The target is a DUF2513 domain-containing protein from Companilactobacillus: MNDFDMYKMILEIIADKNPKDLQALLDESQHYQFVKNYIASDEPNSFLIQNIQDMTLNMINDGLISAVVSPLKYVTLIKFNGLTVLGFQYLKKLKEQDTRQTIEKILNQEGHVVSSKNLTEILSKLIF

The starting design is a 64-residue minibinder: NNGERYKVFVELLATEENPFGLILIVEVPSKEKAERLRAYVEKVKAWDDQEEARDAILEFLEEL

The two are predicted to dock like this:
Amino acid sequence: MNDFDMYKMILEIIADKNPKDLQALLDESQHYQFVKNYIASDEPNSFLIQNIQDMTLNMINDGLISAVVSPLKYVTLIKFNGLTVLGFQYLKKLKEQDTRQTIEKILNQEGHVVSSKNLTEILSKLIF
Amino acid sequence: NNGERYKVFVELLATEENPFGLILIVEVPSKEKAERLRAYVEKVKAWDDQEEARDAILEFLEEL
């Protein structure tokens, strides 16, 4: 699973499409090639969808996404307000030509996995 | 209750054009509740209006 592509995709969809909720974000994600490739594999869609929800929640907790998170009985509903100023700054950095290569190099050198937490920490250092 | 969580992935209206369809990710505290939910999902999957089916599942969960 390519967490860098998923991280960037979530910020892009929220910035560009203004999805009202997680369902709308999931609908838009199906236009991305890496999502199409995943769906064409034999891997269960539920794994991808769970990862998108978990990463979105992490980004909300990290202050990149403004949202109302409503814990219903047995489900969590997410209604988006949009990206925060920090979220737009992160997205702008992610769109720069060399950012992906720089982040992957740093993570490989440190022996760290590509995760929401590690991406957020590295992007903070690259921006500030 | 032992604090275990059982995930039920609800996927309605999945097609080749929209492989995700309408999605609910449900976590229930017991295997018995998961089985009851799966049985109810199979019942409502046959409905013509899948947004109504999704809403019915949400209402069912309040009683579960």

The site has a helical face and a loop region. On the helices, binder Phe9, Pro19, Phe20, Ile23 and Ile25 cover a patch that includes target Leu26, Ile39 and Ile49, while target Gln23, Gln30 and Gln50 provide hydrogen bonds. In the loop, target Tyr74 pairs its backbone with that of binder Glu27 and rests against several nonpolar binder side chains.

Every structure here, like every gain, loss or lack of change, is computed rather than measured.

## Mutant 1: F9Y/L22Y/K33L

F9Y/L22Y/K33L is predicted to bind more weakly than the start, which remains the working design. Originally, binder Phe9 lies against target Ser46 and Ile49, binder Leu22 meets target Gln23, and binder Lys33 grazes target Tyr74. The mutant cannot be placed reliably. A hydroxyl at position 9 may be costly to bury, but the mutations cannot be judged separately.

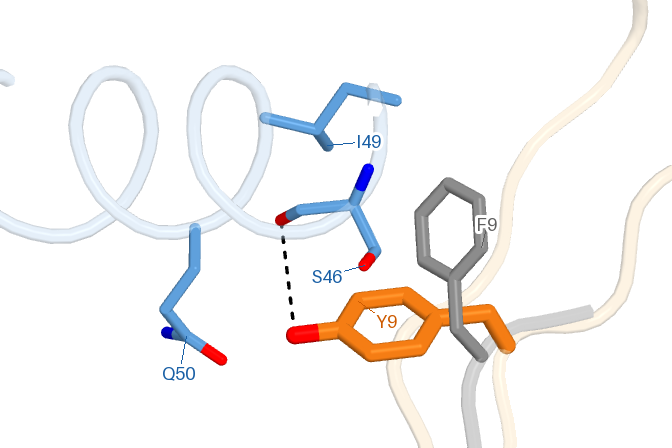
F9Y beside target Ser46, Ile49 and Gln50, with the old side chain gray, the new one orange and target residues blue. The close-ups each come from a single predicted structure, whose polar contacts are dashed; the text counts only contacts that most of the models share.

## Mutant 2: F20S/L22Y/L64Y

F20S/L22Y/L64Y is predicted to be strongly deleterious, and no dependable complex emerges. Binder Phe20 normally spans target Leu26, Gln30, Val35, Ile39, Asn45 and Ile49, a surface serine is too small to cover. That is a plausible cause, although the tyrosines also replace leucines that touch target Gln23 and Tyr74.

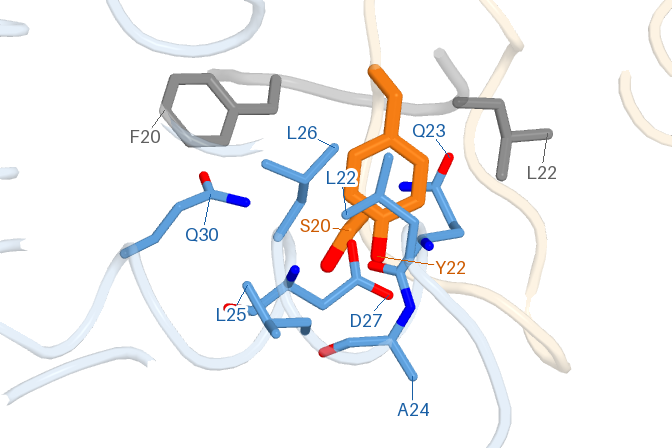
F20S and L22Y laid onto the earlier pose, with target Leu22 through Asp27 and Gln30.

## Mutant 3: L22D

With L22D alone, the binder is predicted to bind more weakly. The leucine rests on target Gln23, while the mutant's placement is uncertain. Aspartate is a poor strand former and may unsettle the binder's second strand.

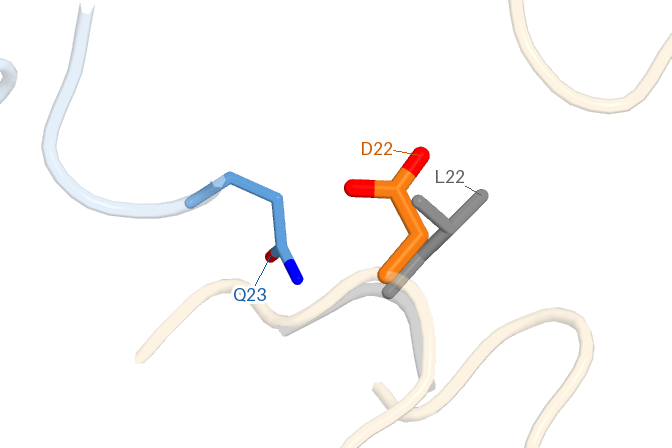
L22D next to target Gln23.

## Mutant 4: F20L

F20L is predicted to be neutral and is not adopted here. Leucine keeps the backbone hydrogen bond to target Gln30 and the packing against target Gln30, Ile39, Asn45 and Ile49. It no longer reaches target Leu26 or Val35, and binder Ile25 leaves target Gln50. A smaller hydrophobic side chain apparently serves as well as the ring.

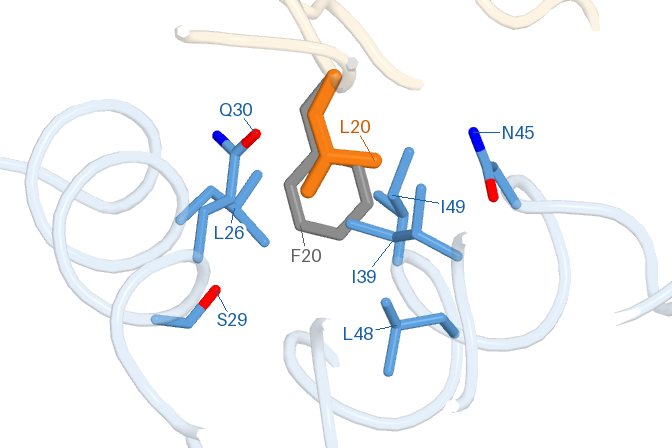
F20L among target Leu26, Gln30, Ile39, Asn45 and Ile49.

## Mutant 5: Q50R

Q50R is predicted to bind much more tightly and becomes the working design. Binder Gln50, in a loop, has no lasting partner on the target. Arginine lies along target Gln23 and forms a salt bridge with target Asp27. Its length and positive charge probably explain the gain, which comes even as binder Leu22 loses its packing on target Gln23.

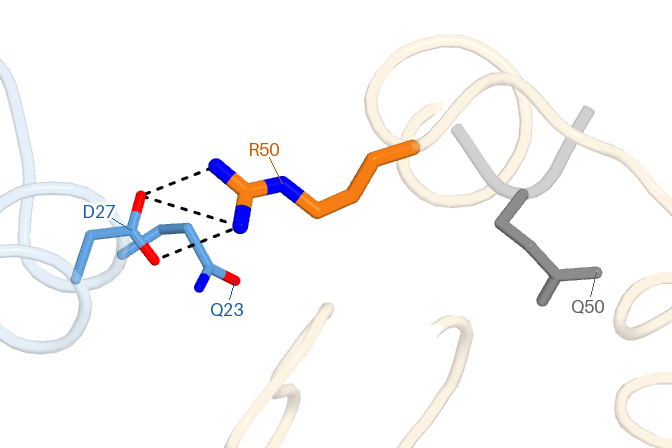
Q50R with target Gln23 and Asp27.

## Mutant 6: F9K/L22M/E27R

The prediction for F9K/L22M/E27R is strongly deleterious, with no trustworthy arrangement of the complex. Lysine brings a charge where binder Phe9 covers target Ile49, a likely penalty. Binder Leu22 only brushes target Gln23, and binder Glu27 bonds to target Tyr74 through its backbone, though reversing its charge could still matter.

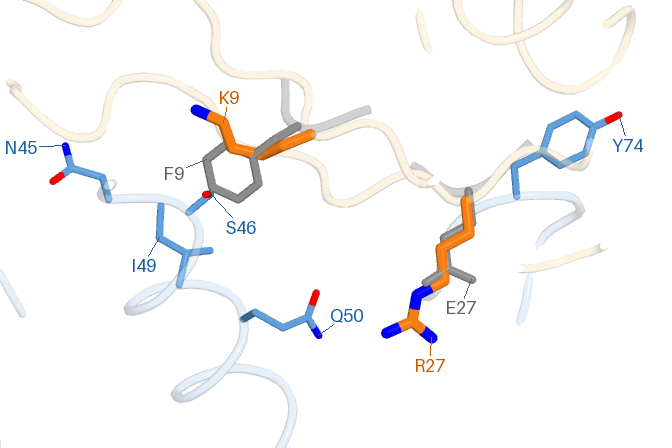
F9K and E27R with target Asn45, Ser46, Ile49, Gln50 and Tyr74.

## Mutant 7: E16P

E16P leaves predicted binding essentially unchanged and is not kept. Neither residue engages the target steadily, and this binder loop seems to tolerate proline's restricted backbone.

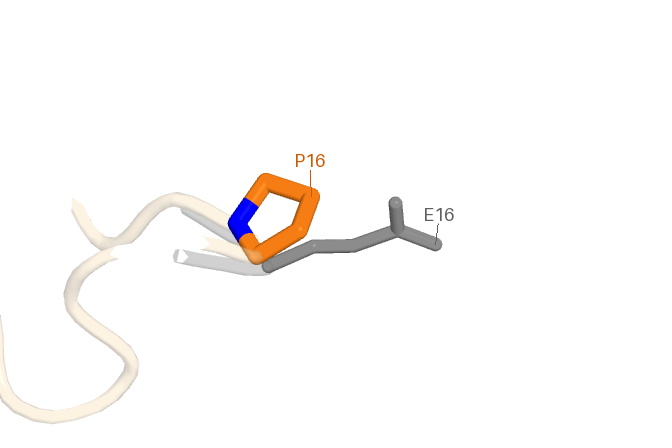
E16P, with no target residue near enough to draw.

## Mutant 8: P19F

P19F is predicted to be deleterious. Phenylalanine retains proline's contact with target Ile39, and the backbones of binder residues 17 and 19 now bond to target Gln30. Binder Asn18 and Phe20, however, lose their hold on that glutamine. The rearranged loop contacts appear to be a poor trade.

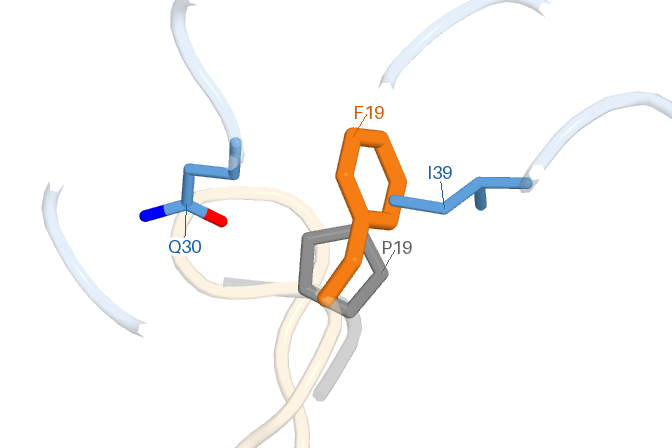
P19F beside target Gln30 and Ile39.

## Mutant 9: R5H/L22I/L58I

R5H/L22I/L58I is predicted to bind much more weakly. Locally, little moves: binder position 5 loses a faint touch on target Tyr74, position 22 still grazes target Gln23, and Ile58 settles against target Leu77. Elsewhere, hydrogen bonds disappear between binder Asn18 and target Asp27, and between binder Phe20 and target Gln30. These losses may contribute, but cannot be traced to one mutation.

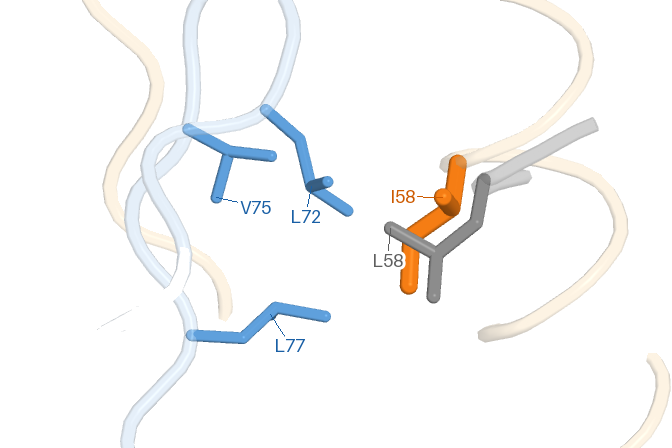
L58I near target Leu72, Val75 and Leu77.

## Mutant 10: P19D

Weaker binding is predicted for P19D. Aspartate still meets target Ile39 and adds a backbone hydrogen bond to target Gln30, while binder Phe20 slips off target Val35. Since both an aromatic and an acidic replacement fare worse, proline may be valuable for shaping this loop.

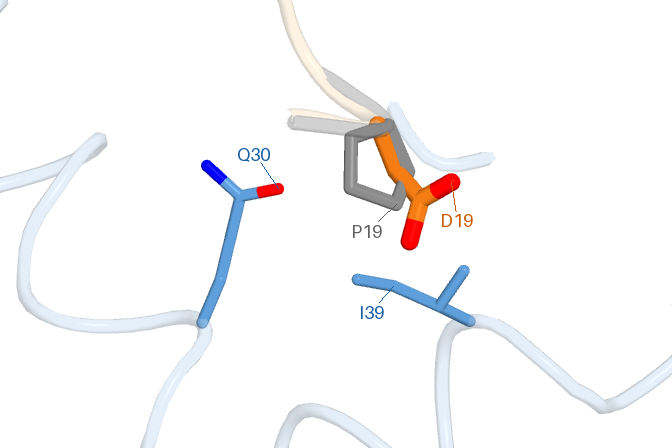
P19D beside target Gln30 and Ile39.

## Mutant 11: E17D/F20L/D55E

E17D/F20L/D55E is predicted to be beneficial, and all three mutations join Q50R in the working design. Binder Leu20 makes the same contacts as in mutant 4, binder Pro19 gains packing on target Gln30, and binder Ile25 leaves target Gln50. Positions 17 and 55 have no stable target contact before or after. F20L alone is neutral in the starting background, and the contacts do not clearly explain this gain.

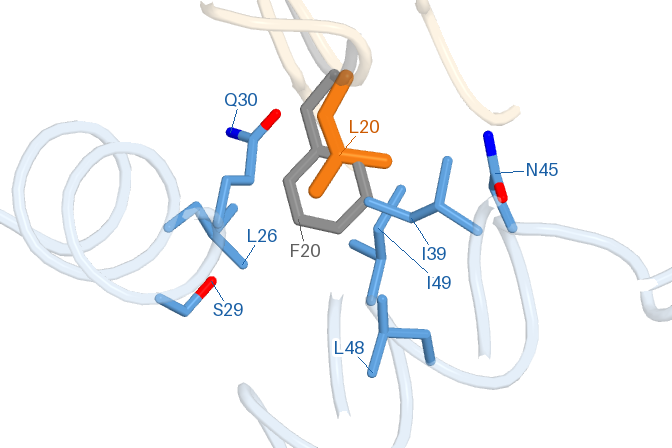
F20L among target Leu26, Gln30, Ile39, Asn45 and Ile49.

## Mutant 12: I23S

I23S is predicted to bind about as tightly as the working design, which stays as it is. Serine gives up target Leu26 but still touches target Ile49 and keeps the backbone hydrogen bond to target Gln23. At this strand position, the backbone may matter more than side-chain bulk.

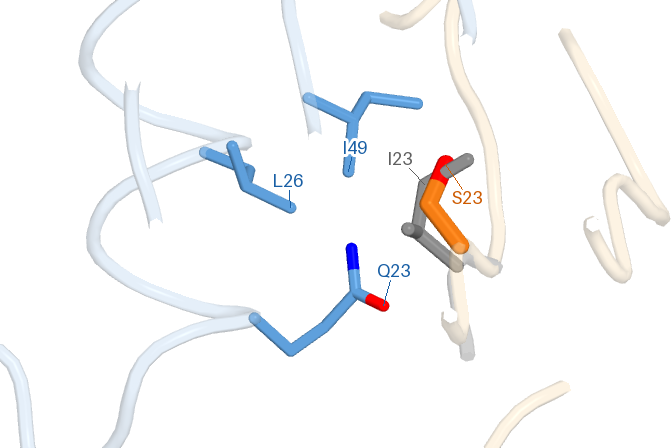
I23S with target Gln23, Leu26 and Ile49.

## Mutant 13: V26M

The V26M mutant is predicted to bind more weakly. Valine sits against target Tyr74, whereas methionine shifts to target Val75, which binder Leu61 now also contacts. A compact, beta-branched residue probably suits both the strand and the neighbouring ring better than a long, flexible one.

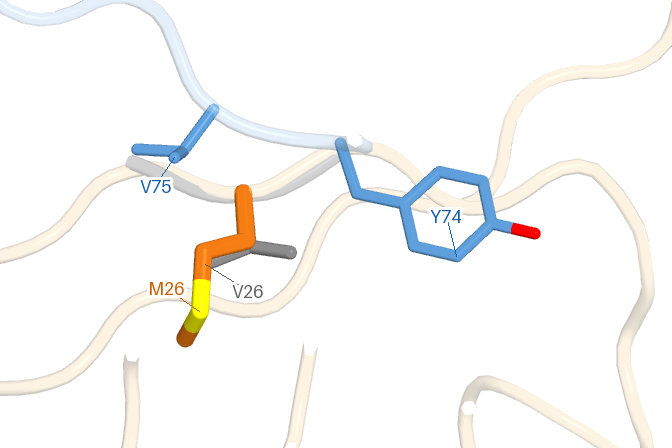
V26M beside target Tyr74 and Val75.

## Mutant 14: P29E

A neutral effect is predicted for P29E, and it is not carried forward. The binder loop loses most of proline's packing on target Tyr74. Binder Lys33 gains a hydrogen bond to that tyrosine but also approaches the like charge of target Lys73, so the changes may offset each other.

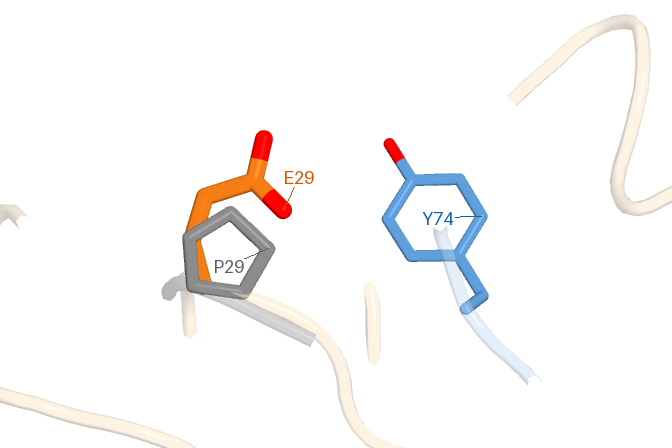
P29E next to target Tyr74.

## Mutant 15: L58P

L58P is predicted to be strongly deleterious. The leucine only skims target Val75, so losing that touch seems insufficient as a cause. More likely, proline disrupts the binder's second helix. Binder Leu20 loses its packing on target Ile49, as does binder Arg50 on target Gln23. New contacts, including a salt bridge from binder Arg54 to target Asp21, do not compensate.

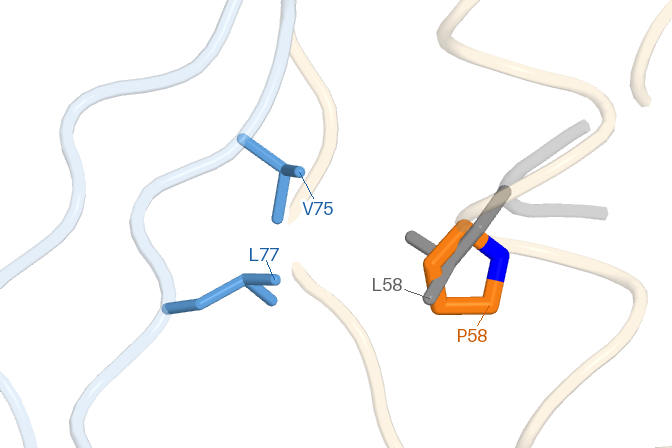
L58P near target Val75 and Leu77.

## Mutant 16: L22M/K33Y/L61V

L22M/K33Y/L61V is predicted to be neutral and is set aside. Binder Met22 stays marginal at target Gln23, binder Tyr33 closes onto target Tyr74, and binder Val61 preserves leucine's contact with that ring. Binder Leu64 also gains a backbone hydrogen bond to target Lys73, with no net benefit. The tolerance of L22M here hints that mutant 6 suffers from F9K, E27R or both.

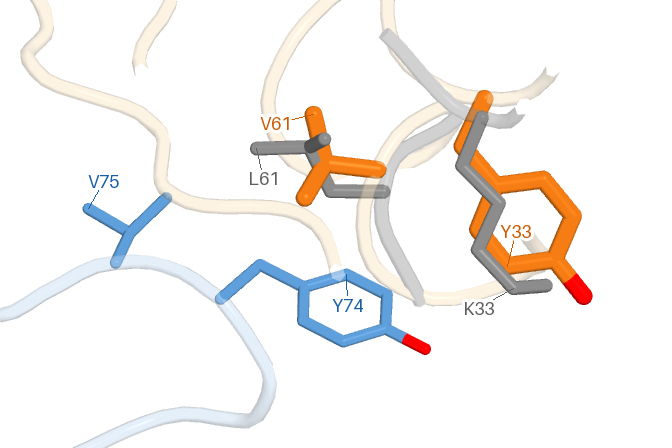
L61V and K33Y with target Tyr74 and Val75.

## Mutant 17: F9H/L22H/R54H

F9H/L22H/R54H is predicted to bind far more weakly, and its position on the target is unresolved. In the working design, binder Phe9 covers target Ser46, Ile49 and Gln50, whereas binder Leu22 and Arg54 make only glancing contact. The more polar ring at position 9 is a reasonable suspect, but its effect is not isolated.

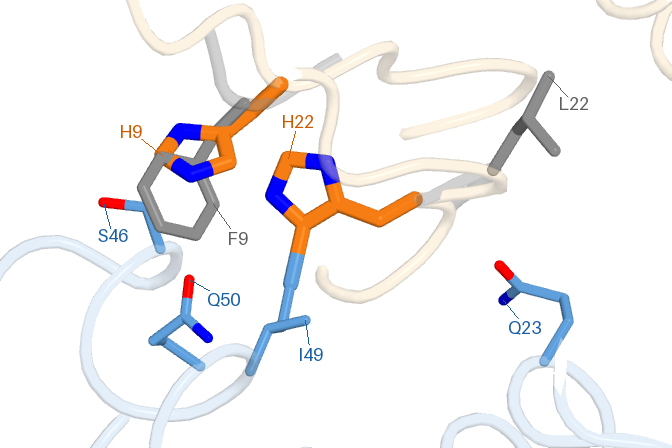
F9H and L22H with target Gln23, Ser46, Ile49 and Gln50.

## What the target favors

The best design is mutant 11, which carries E17D/F20L/Q50R/D55E. It is predicted to bind much more tightly than the start, through a confidently modelled interface.

Its sequence is: NNGERYKVFVELLATEDNPLGLILIVEVPSKEKAERLRAYVEKVKAWDDREEAREAILEFLEEL

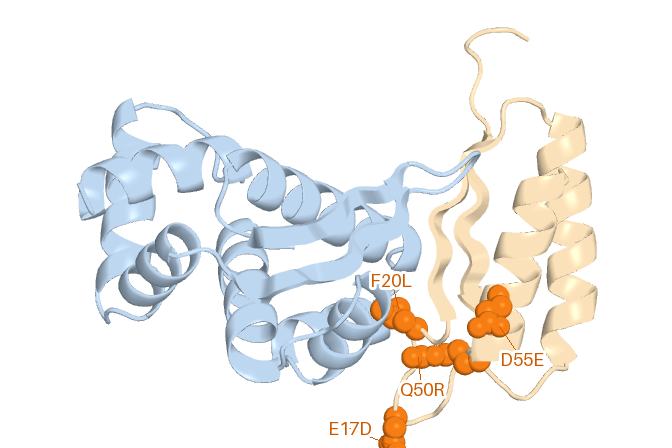
The whole final complex, with the target pale blue, the binder pale orange and side chains that differ from the start as orange spheres.

The predictions most clearly favor arginine at binder position 50, within reach of target Asp27 and Gln23. They also favor hydrophobic cover over target Ile39 and Ile49, with leucine or phenylalanine at binder position 20 and probably phenylalanine at 9, although that position is only changed alongside others. Binder Ile25 and Lys7 also engage this face but are untested. Binder Pro19 appears to shape the loop that hydrogen-bonds to target Gln30, while position 23 keeps its backbone bond even as serine.

Around target Tyr74, the models favor compact valine at binder position 26, next to the backbone pairing of Glu27. Binder positions 29, 33 and 61 seem more tolerant. The predictions argue against proline at helical position 58, aspartate at strand position 22 and replacing Pro19, and, less certainly, against polar residues at binder positions 9 and 20.